Review of an antibody Fv designed against a DUF3577 domain-containing protein

The target, a DUF3577 domain-containing protein from Enterobacterales: MTTHTERKYFDLHTRGLGYVNRLRTVTPKKGSPFMACTIAALRGTVSEPEYTYIDVRVYNAQAVSLLEGCQDALEKKQKVLIAFSIGDIYPECFTYQAGPKKDQCGCSIKGRLIKITTIKIDGHEVYREGAGESQPTDA

The starting Fv: VH: EVQLVQSGAEVKKPGSSVKVSCKASGYTYTFSLMHWVRQAPGQGLEWIGEIITYYDYTNYNQKFKDRATLTVDKSTSTAYMELSSLRSEDTAVYYCARRQLGTLKLRRYIIWGQGTLVTVSS VL: DIQMTQSPSSVSASVGDRVTITCKASQGIFIFRAWYQQKPGKSPKLLIYAGNKLQSGVPSRFSDSGSGTDFTLTISSLQPEDFATYFCQQFYSASYTFGGGTKVEIK

Modelled complex:
């Protein structure tokens, strides 16, 4: 007899490669502090890449630990490239309050960073999920 | 500054359970990430698991996943570690440890509780 | 699990000595490592994480170096307050593990 369990959550997941930007701690007025960043997700061809910017909350404890390990690299303006899984992306629209775009609509894509599977710092791989027998090629 | 105050020492018989508490004090919020670690007498540190209350997330060391239960009571800012089916080798000091996120200059600290000695003997 | 093999298990040293403690991971962990100090009867204290990032209040005589799988904690000039047990730890995997510890004792 097979027990069937109804799924509690939808699986709207977005996977790709992207550069980590604006790594920060957010302290909400109510609730616990959480980690956030902006992922410059790569799209298009490798020869002519374009970016989609996704503002994420970091939902996975390992992802928090890995990104904390990368904070020195980010402070030194090194390029931190991650392979990510982002859950529940949605647009958040707003109106610019100042500057040359004042009163125009803008949109940011929001999501939850639920997993990091690889990390490269300035092109050097420093993390790979499930690499139990592998050794990094450099330090 | 956050302090983590743990419950007092306990003496338990084999086969029973223990529930160690860890209360946060000060002006900080209920924990986003709490670790539990133990240290048998004269031995090294062993990670038991972690809990994030905001996400209803727990993650256990495989060794303990069938016997350990991590919970949080948000109303009292208290984390709990329960270990069942106790054995003499579970005799250890049990620590809670909180990852504290810094400001925009992402400095990380780990705040440890004072430890709780659990002695398991016949 | 990633095994952390720490050596030596103990070292006898005098004030002013340079002390080195080695940790070897069973796989590459790069910067995803930390070092802790523990004095008798006290909880552990984080010294260094993510390579050579010293915690606030940790003296500059403590440093981390190494690559891939092999890492070294160095105390450049041992002080009386440095007699303690030291642990390495990896946070590369979600199943965190510690080295077995190195006790630094008065010679």
């Amino acid at each position: 007899m097979t027990t069937h369990t109804e799924r509690k959550y939808f699986d709207l997941h977005t996977r790709g490669l992207g550069y980590v930007n604006r790594l920060r701690t957010v302290t909400p007025k109510k609730g616990s502090p959480f980690m956030a960043c902006t992922i410059a997700a790569l799209r298009g061809t490798v020869s002519e890449p374009e970016y989609t910017y996704i503002d994420v909350r970091v939902y996975n404890a390992q992802a928090v630990s890995l990104l904390e390990g990368c904070q020195d690299a980010l402070e030194k303006k090194q390029k931190v490239l991650i392979a990510f899984s982002i859950g529940d992306i949605y647009p958040e629209c707003f109106t610019y309050q100042a500057g040359p775009k004042k009163d125009q609509c803008g949109c940011s894509i929001k999501g939850r960073l639920i997993k990091i599977t690889t990390i490269k710092i300035d092109g050097h791989e420093v993390y790979r999920e499930g690499a139990g027998e592998s050794q990094p090629t450099d330090a | 500054e956050v302090q983590l105050v743990q419950s007092g020492a306990e003496v338990k018989k084999p086969g029973s359970s223990v529930k160690v508490s860890c209360k946060a004090s000060g002006y900080t919020y209920t924990f986003s990430l709490m670790h539990w670690v133990r240290q048998a007498p004269g031995q090294g540190l062993e990670w038991i698991g972690e809990i994030i209350t905001y996400y209803d997330y727990t993650n256990y060391n495989q060794k303990f996943k069938d016997r350990a239960t991590l919970t949080v009571d948000k109303s009292t800012s208290t984390a709990y570690m329960e270990l069942s089916s106790l054995r003499s080798e579970d005799t250890a000091v049990y620590y809670c440890a909180r990852r504290q996120l810094g400001t925009l200059k992402l400095r990380r600290y780990i705040i440890w509780g004072q430890g709780t000695l659990v002695t398991v003997s016949s | 699990d990633i095994q952390m093999t720490q050596s030596p298990s103990s070292v006898s040293a005098s004030v002013g000595d340079r002390v080195t403690i080695t940790c070897k991971a069973s796989q590459g962990i790069f910067i995803f490592r930390a070092w802790y100090q523990q004095k008798p009867g006290k909880s552990p204290k984080l010294l260094i994480y993510a390579g050579n990032k010293l915690q606030s209040g940790v003296p500059s005589r403590f440093s981390d170096s190494g690559s891939g799988t092999d890492f070294t904690l160095t105390i450049s000039s041992l002080q009386p307050e440095d007699f303690a047990t030291y642990f390495c730890q990896q946070f590369y995997s979600a199943s965190y593990t510690f080295g077995g510890g190195t006790k630094v004792e008065i010679k």

The site centred on the target helix that carries Ala61, Gln62, Ser65 and Gly69, flanked by the Ser32 loop and the strand containing Val126 to Arg128. The heavy chain reached the loop and the start of the helix, while light-chain aromatics lay against helix and strand. Binder residues are prefixed H: or L: and numbered sequentially along each chain; unprefixed residues are the target's. All structures and outcomes were computed rather than measured, and real binding may differ.

The predicted outcome of H:Phe31Asn/H:Leu101Thr/L:Phe91Gln was a large loss of binding relative to the starting design. L:Phe91 had rested against Ser65 and Gly69, whereas H:Phe31 only grazed Ser32 and H:Leu101 brushed Thr25, Pro33, Met35 and Glu68. The variant could not be placed reliably. Each change made a hydrophobic side chain polar, which may have been the cost, but none could be blamed alone.

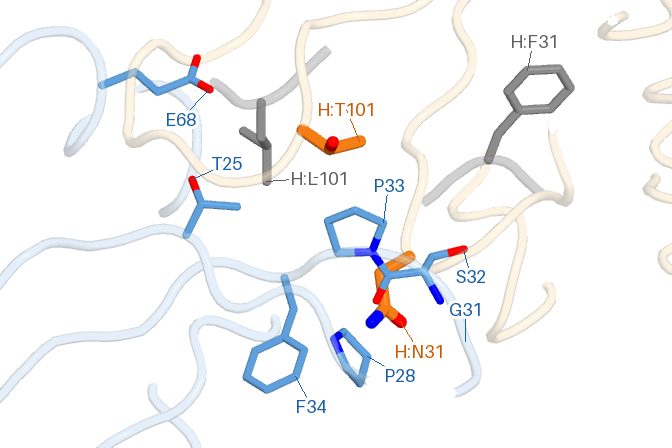
H:Leu101Thr and H:Phe31Asn laid onto the earlier pose near Thr25, Ser32 and Pro33, with old side chains gray, new ones orange and target residues blue. These views use one predicted model apiece and draw its polar contacts as dashes; a bond that most other predictions lack is treated as absent in the text.

The L:Phe30Asn variant was predicted to perform better than the starting design and became the working design. Both side chains lay against Val126, so the contacts did not explain the gain. A small amide may have suited a partly exposed position better than a phenyl ring.

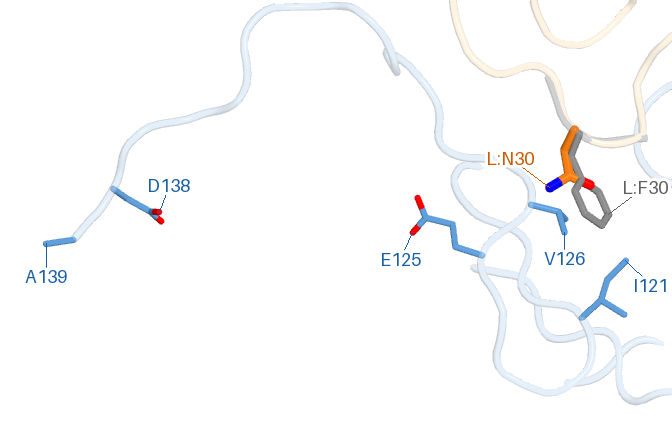
L:Phe30Asn beside Ile121, Glu125 and Val126.

When L:Asn30Ile was introduced, modelled binding declined sharply. The asparagine had touched Val126, but with isoleucine no dependable arrangement emerged. Since phenylalanine had also done worse than asparagine, the position seemed to prefer a polar group despite the neighbouring valine. L:Asn30 stayed.

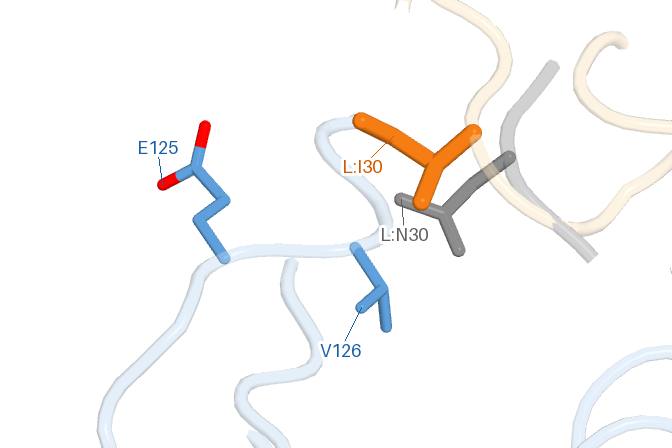
L:Asn30Ile beside Glu125 and Val126.

Versus the working design, L:Tyr92His was predicted to bind worse and was dropped. Histidine kept the main-chain hydrogen bond to Gln62 and the packing against Tyr127, but lost the Ala131 contact and the hydrogen bond to the Arg128 backbone, probably because it could not reach as far as the tyrosine hydroxyl. The binder also shifted, separating H:Phe31 from Ser32 and L:Phe32 from Gly69.

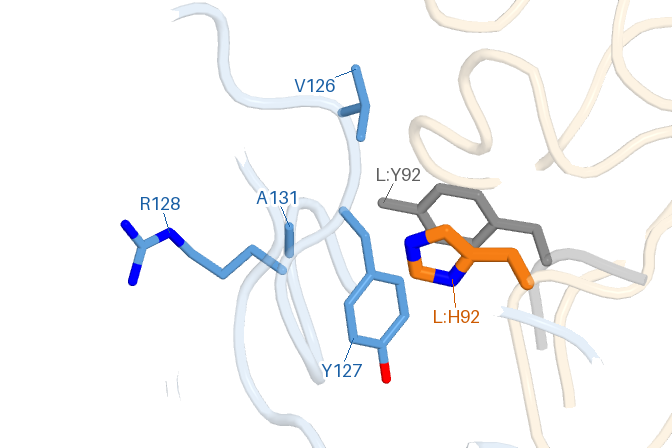
L:Tyr92His with Tyr127, Arg128 and Ala131.

L:Phe32Met sent computed binding far below that of the working design. The phenyl ring had bridged Leu66, Gly69 and Cys70 on the helix and Val126 and Tyr127 on the strand; the methionine variant found no convincing placement. Glycine leaves a hollow on a helix surface, which a flat ring plausibly covered better than a flexible chain.

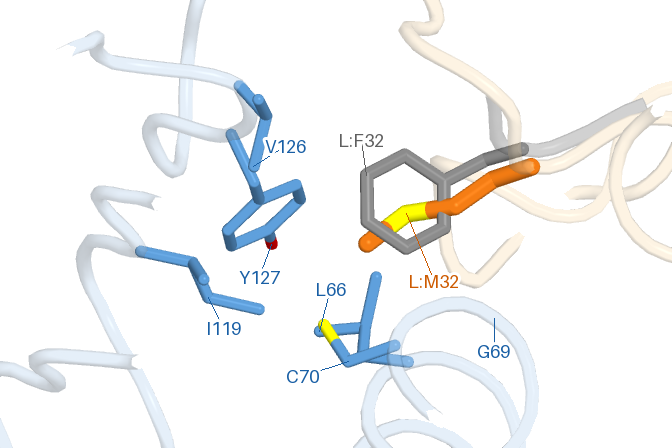
L:Phe32Met laid onto the earlier pose among Leu66, Gly69, Cys70, Val126 and Tyr127.

The predicted outcome of L:Phe32Leu was also a large loss, again without a reliable model of the complex. Leucine, like methionine, preserved hydrophobicity, which suggested that spanning helix and strand took the size and shape of the ring. L:Phe32 was retained.

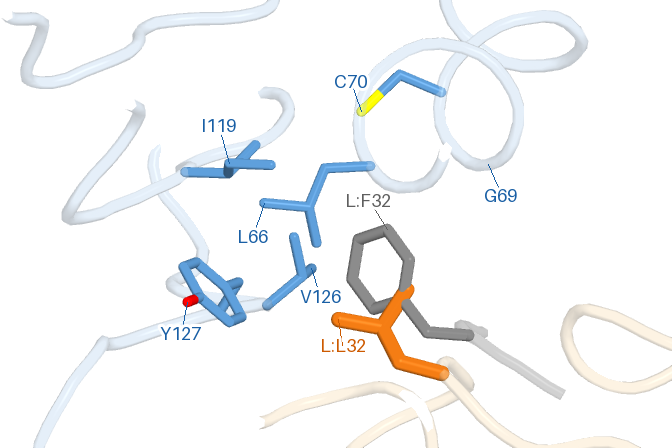
L:Phe32Leu among Leu66, Gly69, Cys70, Val126 and Tyr127.

The H:Tyr55Ser/H:Gly102Leu/L:Tyr96Arg variant performed far better in prediction, and all three changes entered the working design. H:Ser55 kept the tyrosine's packing against Tyr59 and its hydrogen bond to that backbone, but gave up the bond to Asn60. H:Leu102 only skimmed Thr25, to which the glycine backbone had bonded. Where L:Tyr96 had by then sat loosely near the helix, arginine, a long and versatile donor, formed hydrogen bonds to Gln62 and Ser65.

Elsewhere, H:Ser32 bonded to the Pro33 backbone, H:Thr53 bonded to target Ser32, and H:Tyr54 met Pro33. L:Phe32 and L:Phe91 lost touch with Gly69, and L:Lys53 lost its salt bridge to Glu75. A closer hold on the loop and the new bonds to the helix may have outweighed these losses, though no single change could be credited.

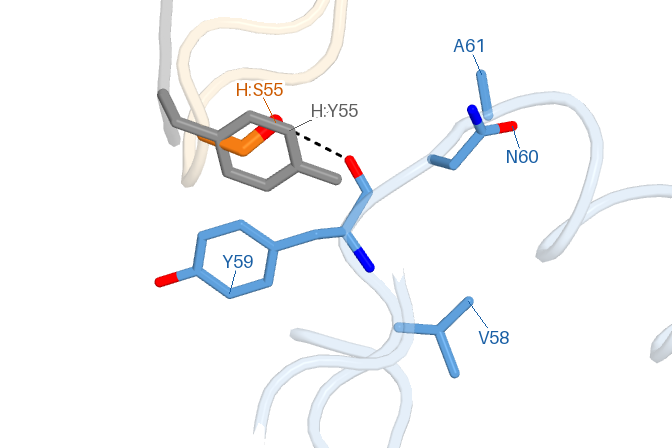
H:Tyr55Ser beside Val58, Tyr59, Asn60 and Ala61.

When L:Lys53Arg was introduced, predicted binding held steady, so lysine stayed. Both residues packed against Asp72 and formed a salt bridge with it. Arginine avoided the lysine's close approach to the similarly charged Lys76, and L:Tyr49 and L:Phe91 gained helix contacts, without net benefit. Either positive side chain apparently served.

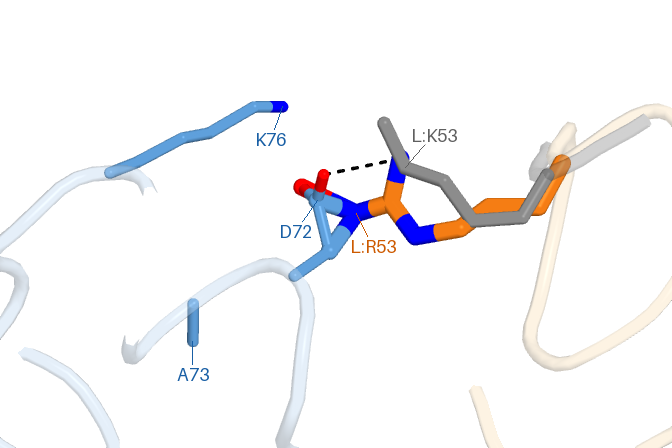
L:Lys53Arg with Asp72, Ala73 and Lys76.

Versus the working design, L:Tyr92Asn was expected to bind worse and was set aside. Like histidine, asparagine preserved the Gln62 and Tyr127 contacts but not the hydrogen bond to the Arg128 backbone, pointing again to the reach of tyrosine.

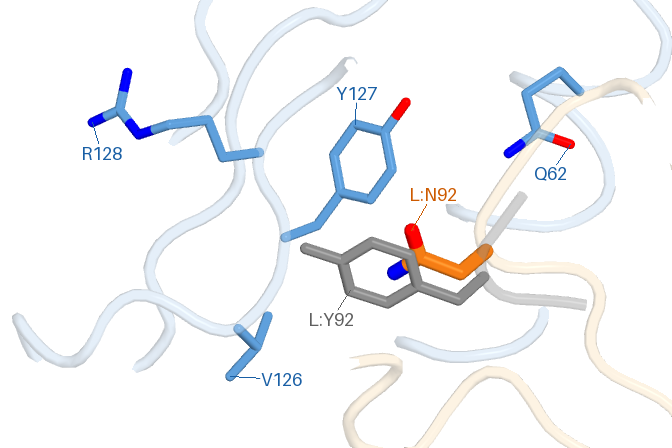
L:Tyr92Asn with Gln62, Tyr127 and Arg128.

H:Phe31Leu left modelled binding flat and was not adopted. The phenylalanine had bonded to Ser32 through its backbone; leucine instead nestled against Thr25, Pro33, Phe34 and Met35, while H:Leu102 picked up Gln71. The added packing may simply have offset the lost bond.

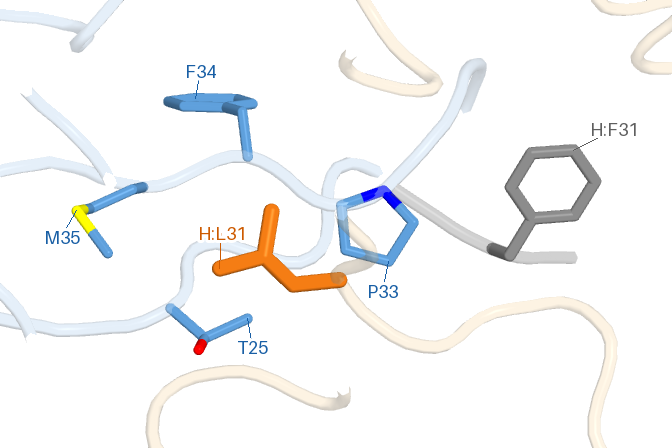
H:Phe31Leu near Thr25, Pro33, Phe34 and Met35, with the old binder laid onto the new pose.

The computed outcome of H:Thr30Ser/L:Tyr92Met/L:Ala94Ile was a loss, and the working design stood. H:Ser30 only brushed the loop where threonine had packed against Ser32, and L:Ile94 met Gln62 as alanine had. L:Met92 kept the Gln62 and Tyr127 contacts but had no hydroxyl for Arg128. H:Asp56 gained Tyr9, while H:Tyr57 left Ala61 and L:Lys53 lost its salt bridge. The result fitted the other replacements of L:Tyr92, though the accompanying changes could have contributed.

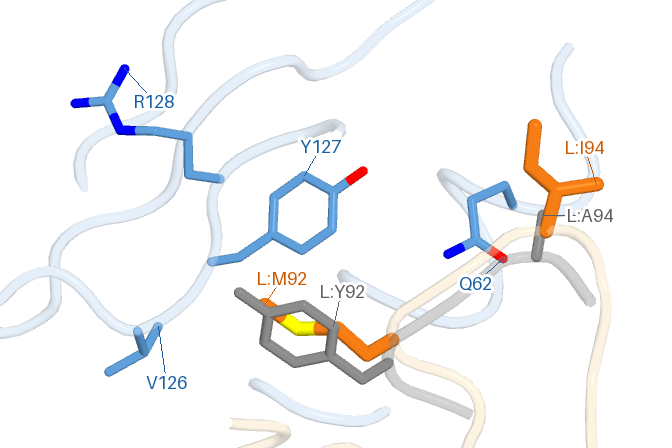
L:Tyr92Met and L:Ala94Ile with Gln62, Tyr127 and Arg128.

The H:Tyr57Asp variant was predicted to perform better than the working design and replaced it. Tyrosine had leaned on Asn60 and Ala61, whereas aspartate formed a hydrogen bond to the Ala61 backbone. The first turn of a helix offers free amide groups and a partial positive charge, so the carboxylate probably acted as a cap.

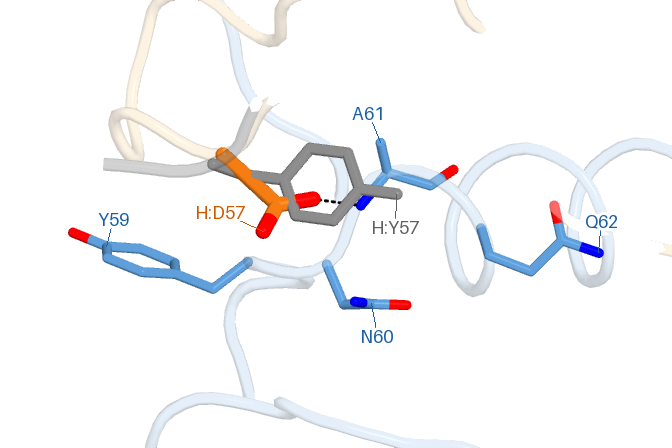
H:Tyr57Asp beside Asn60, Ala61 and Gln62.

When H:Leu106Gly/L:Asn30Asp/L:Arg96Tyr was introduced, expected binding held steady, and the changes were not kept. H:Gly106 traded leucine's packing against Asp72 and Glu75 for a main-chain hydrogen bond to Glu75. L:Asp30 stayed on Val126 and added a bond to His124. L:Tyr96 bonded to Ser65 but not Gln62, which also lost its contacts with L:Phe91 and L:Ala94. Gains and losses may have cancelled, but the result cautioned against attributing the earlier large gain to L:Arg96 alone.

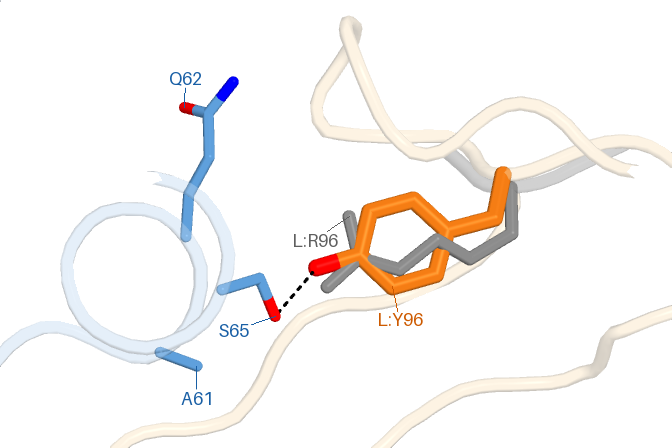
L:Arg96Tyr with Ala61, Gln62 and Ser65.

Versus the working design, H:Thr103Leu was predicted to bind about equally well and was not taken forward. The threonine backbone had bonded to Gln71, which leucine hardly reached. H:Leu106 also left Asp72, while L:Gln27 gained Gly132. The Gln71 bond appeared dispensable.

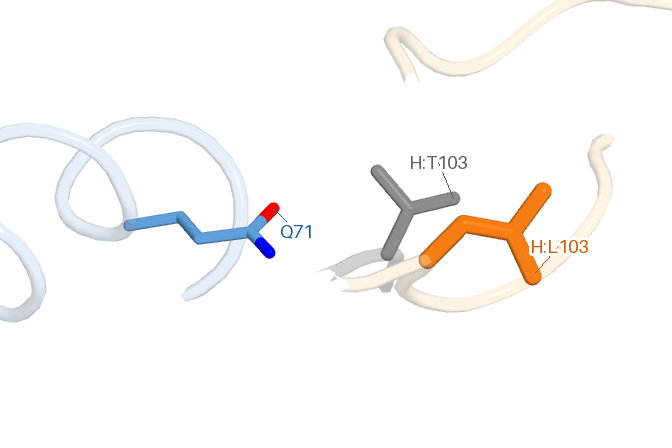
H:Thr103Leu beside Gln71.

H:Leu104Asn left computed binding level, and leucine remained. Neither side chain held a lasting contact with the target. H:Thr103 lost its bond to Gln71, and H:Leu106 and L:Lys53 their packing against Asp72, again suggesting that this edge of the interface contributed little.

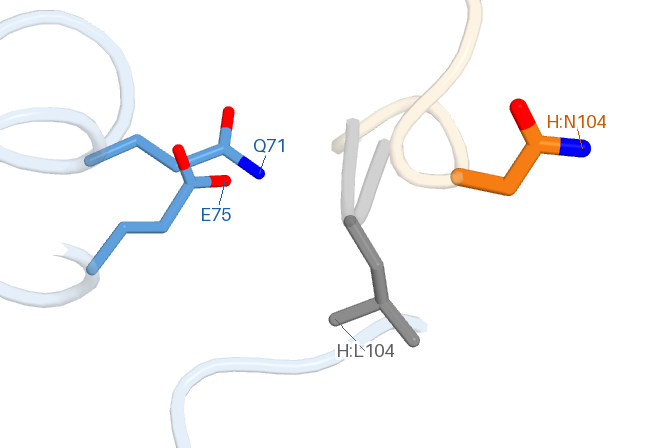
H:Leu104Asn with Gln71 and Glu75.

The predicted outcome of H:Ile52Leu/H:Ser55Thr/H:Asn59Ser was no appreciable change, and the variant was not adopted. H:Leu52 extended the isoleucine's Ala61 contact to Tyr59, Asn60 and Val64, and H:Leu33 also reached Ala61. H:Thr55 still touched Tyr59 but no longer bonded to its backbone, and H:Ser59 lost the asparagine's faint contact with Ala61 and Gln62. With the third heavy-chain binding loop also loosening at Phe34, Gln71 and Asp72, the extra packing may only have balanced the losses.

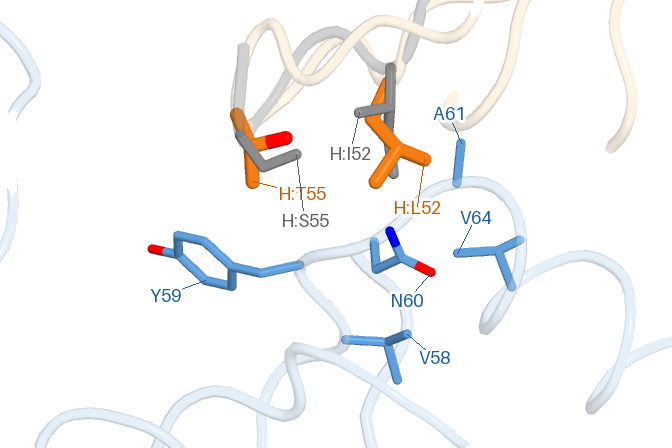
H:Ile52Leu and H:Ser55Thr with Tyr59, Asn60, Ala61 and Val64.

The best design overall carried H:Tyr55Ser/H:Tyr57Asp/H:Gly102Leu/L:Phe30Asn/L:Tyr96Arg. Its interface was modelled with confidence, and it was predicted to bind far better than the starting Fv.

Its sequence: VH: EVQLVQSGAEVKKPGSSVKVSCKASGYTYTFSLMHWVRQAPGQGLEWIGEIITYSDDTNYNQKFKDRATLTVDKSTSTAYMELSSLRSEDTAVYYCARRQLLTLKLRRYIIWGQGTLVTVSS VL: DIQMTQSPSSVSASVGDRVTITCKASQGINIFRAWYQQKPGKSPKLLIYAGNKLQSGVPSRFSDSGSGTDFTLTISSLQPEDFATYFCQQFYSASRTFGGGTKVEIK

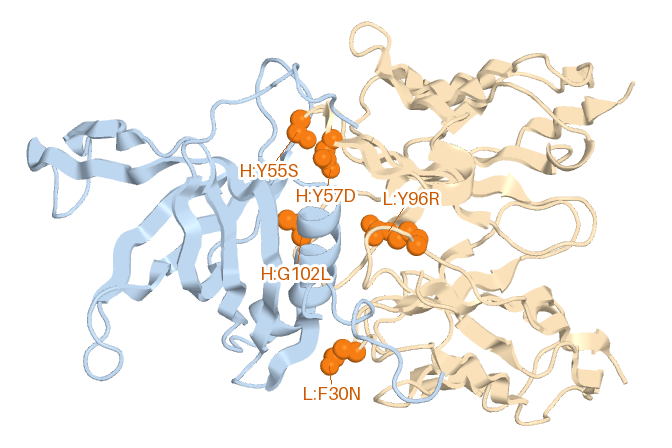
The whole final complex, with the target pale blue, the binder pale orange and side chains that differ from the start as orange spheres.

On the light chain, the predictions favored an aromatic ring at L:32 spanning the helix at Gly69 and the strand at Val126 and Tyr127, a tyrosine at L:92 reaching the Arg128 backbone, and a small polar residue at L:30. On the heavy chain, they favored aspartate at H:57 against the start of the helix. H:Ser55, H:Leu102 and L:Arg96 were favored as a set: in the final model the serine bonded to the Tyr59 backbone, the leucine lay against Leu23, Arg24, Met35 and Gln71, and the arginine bonded to Gln62 and Ser65. H:Tyr54, packed between Pro33 and Tyr59, and H:Arg99, paired with Glu68, also looked central but were never varied.

The single changes tried at H:31, H:103, H:104 and L:53 made little predicted difference. The predictions argued against methionine or leucine at L:32, bulky hydrophobic residues at L:30, removing the tyrosine at L:92, and making H:31, H:101 and L:91 polar together.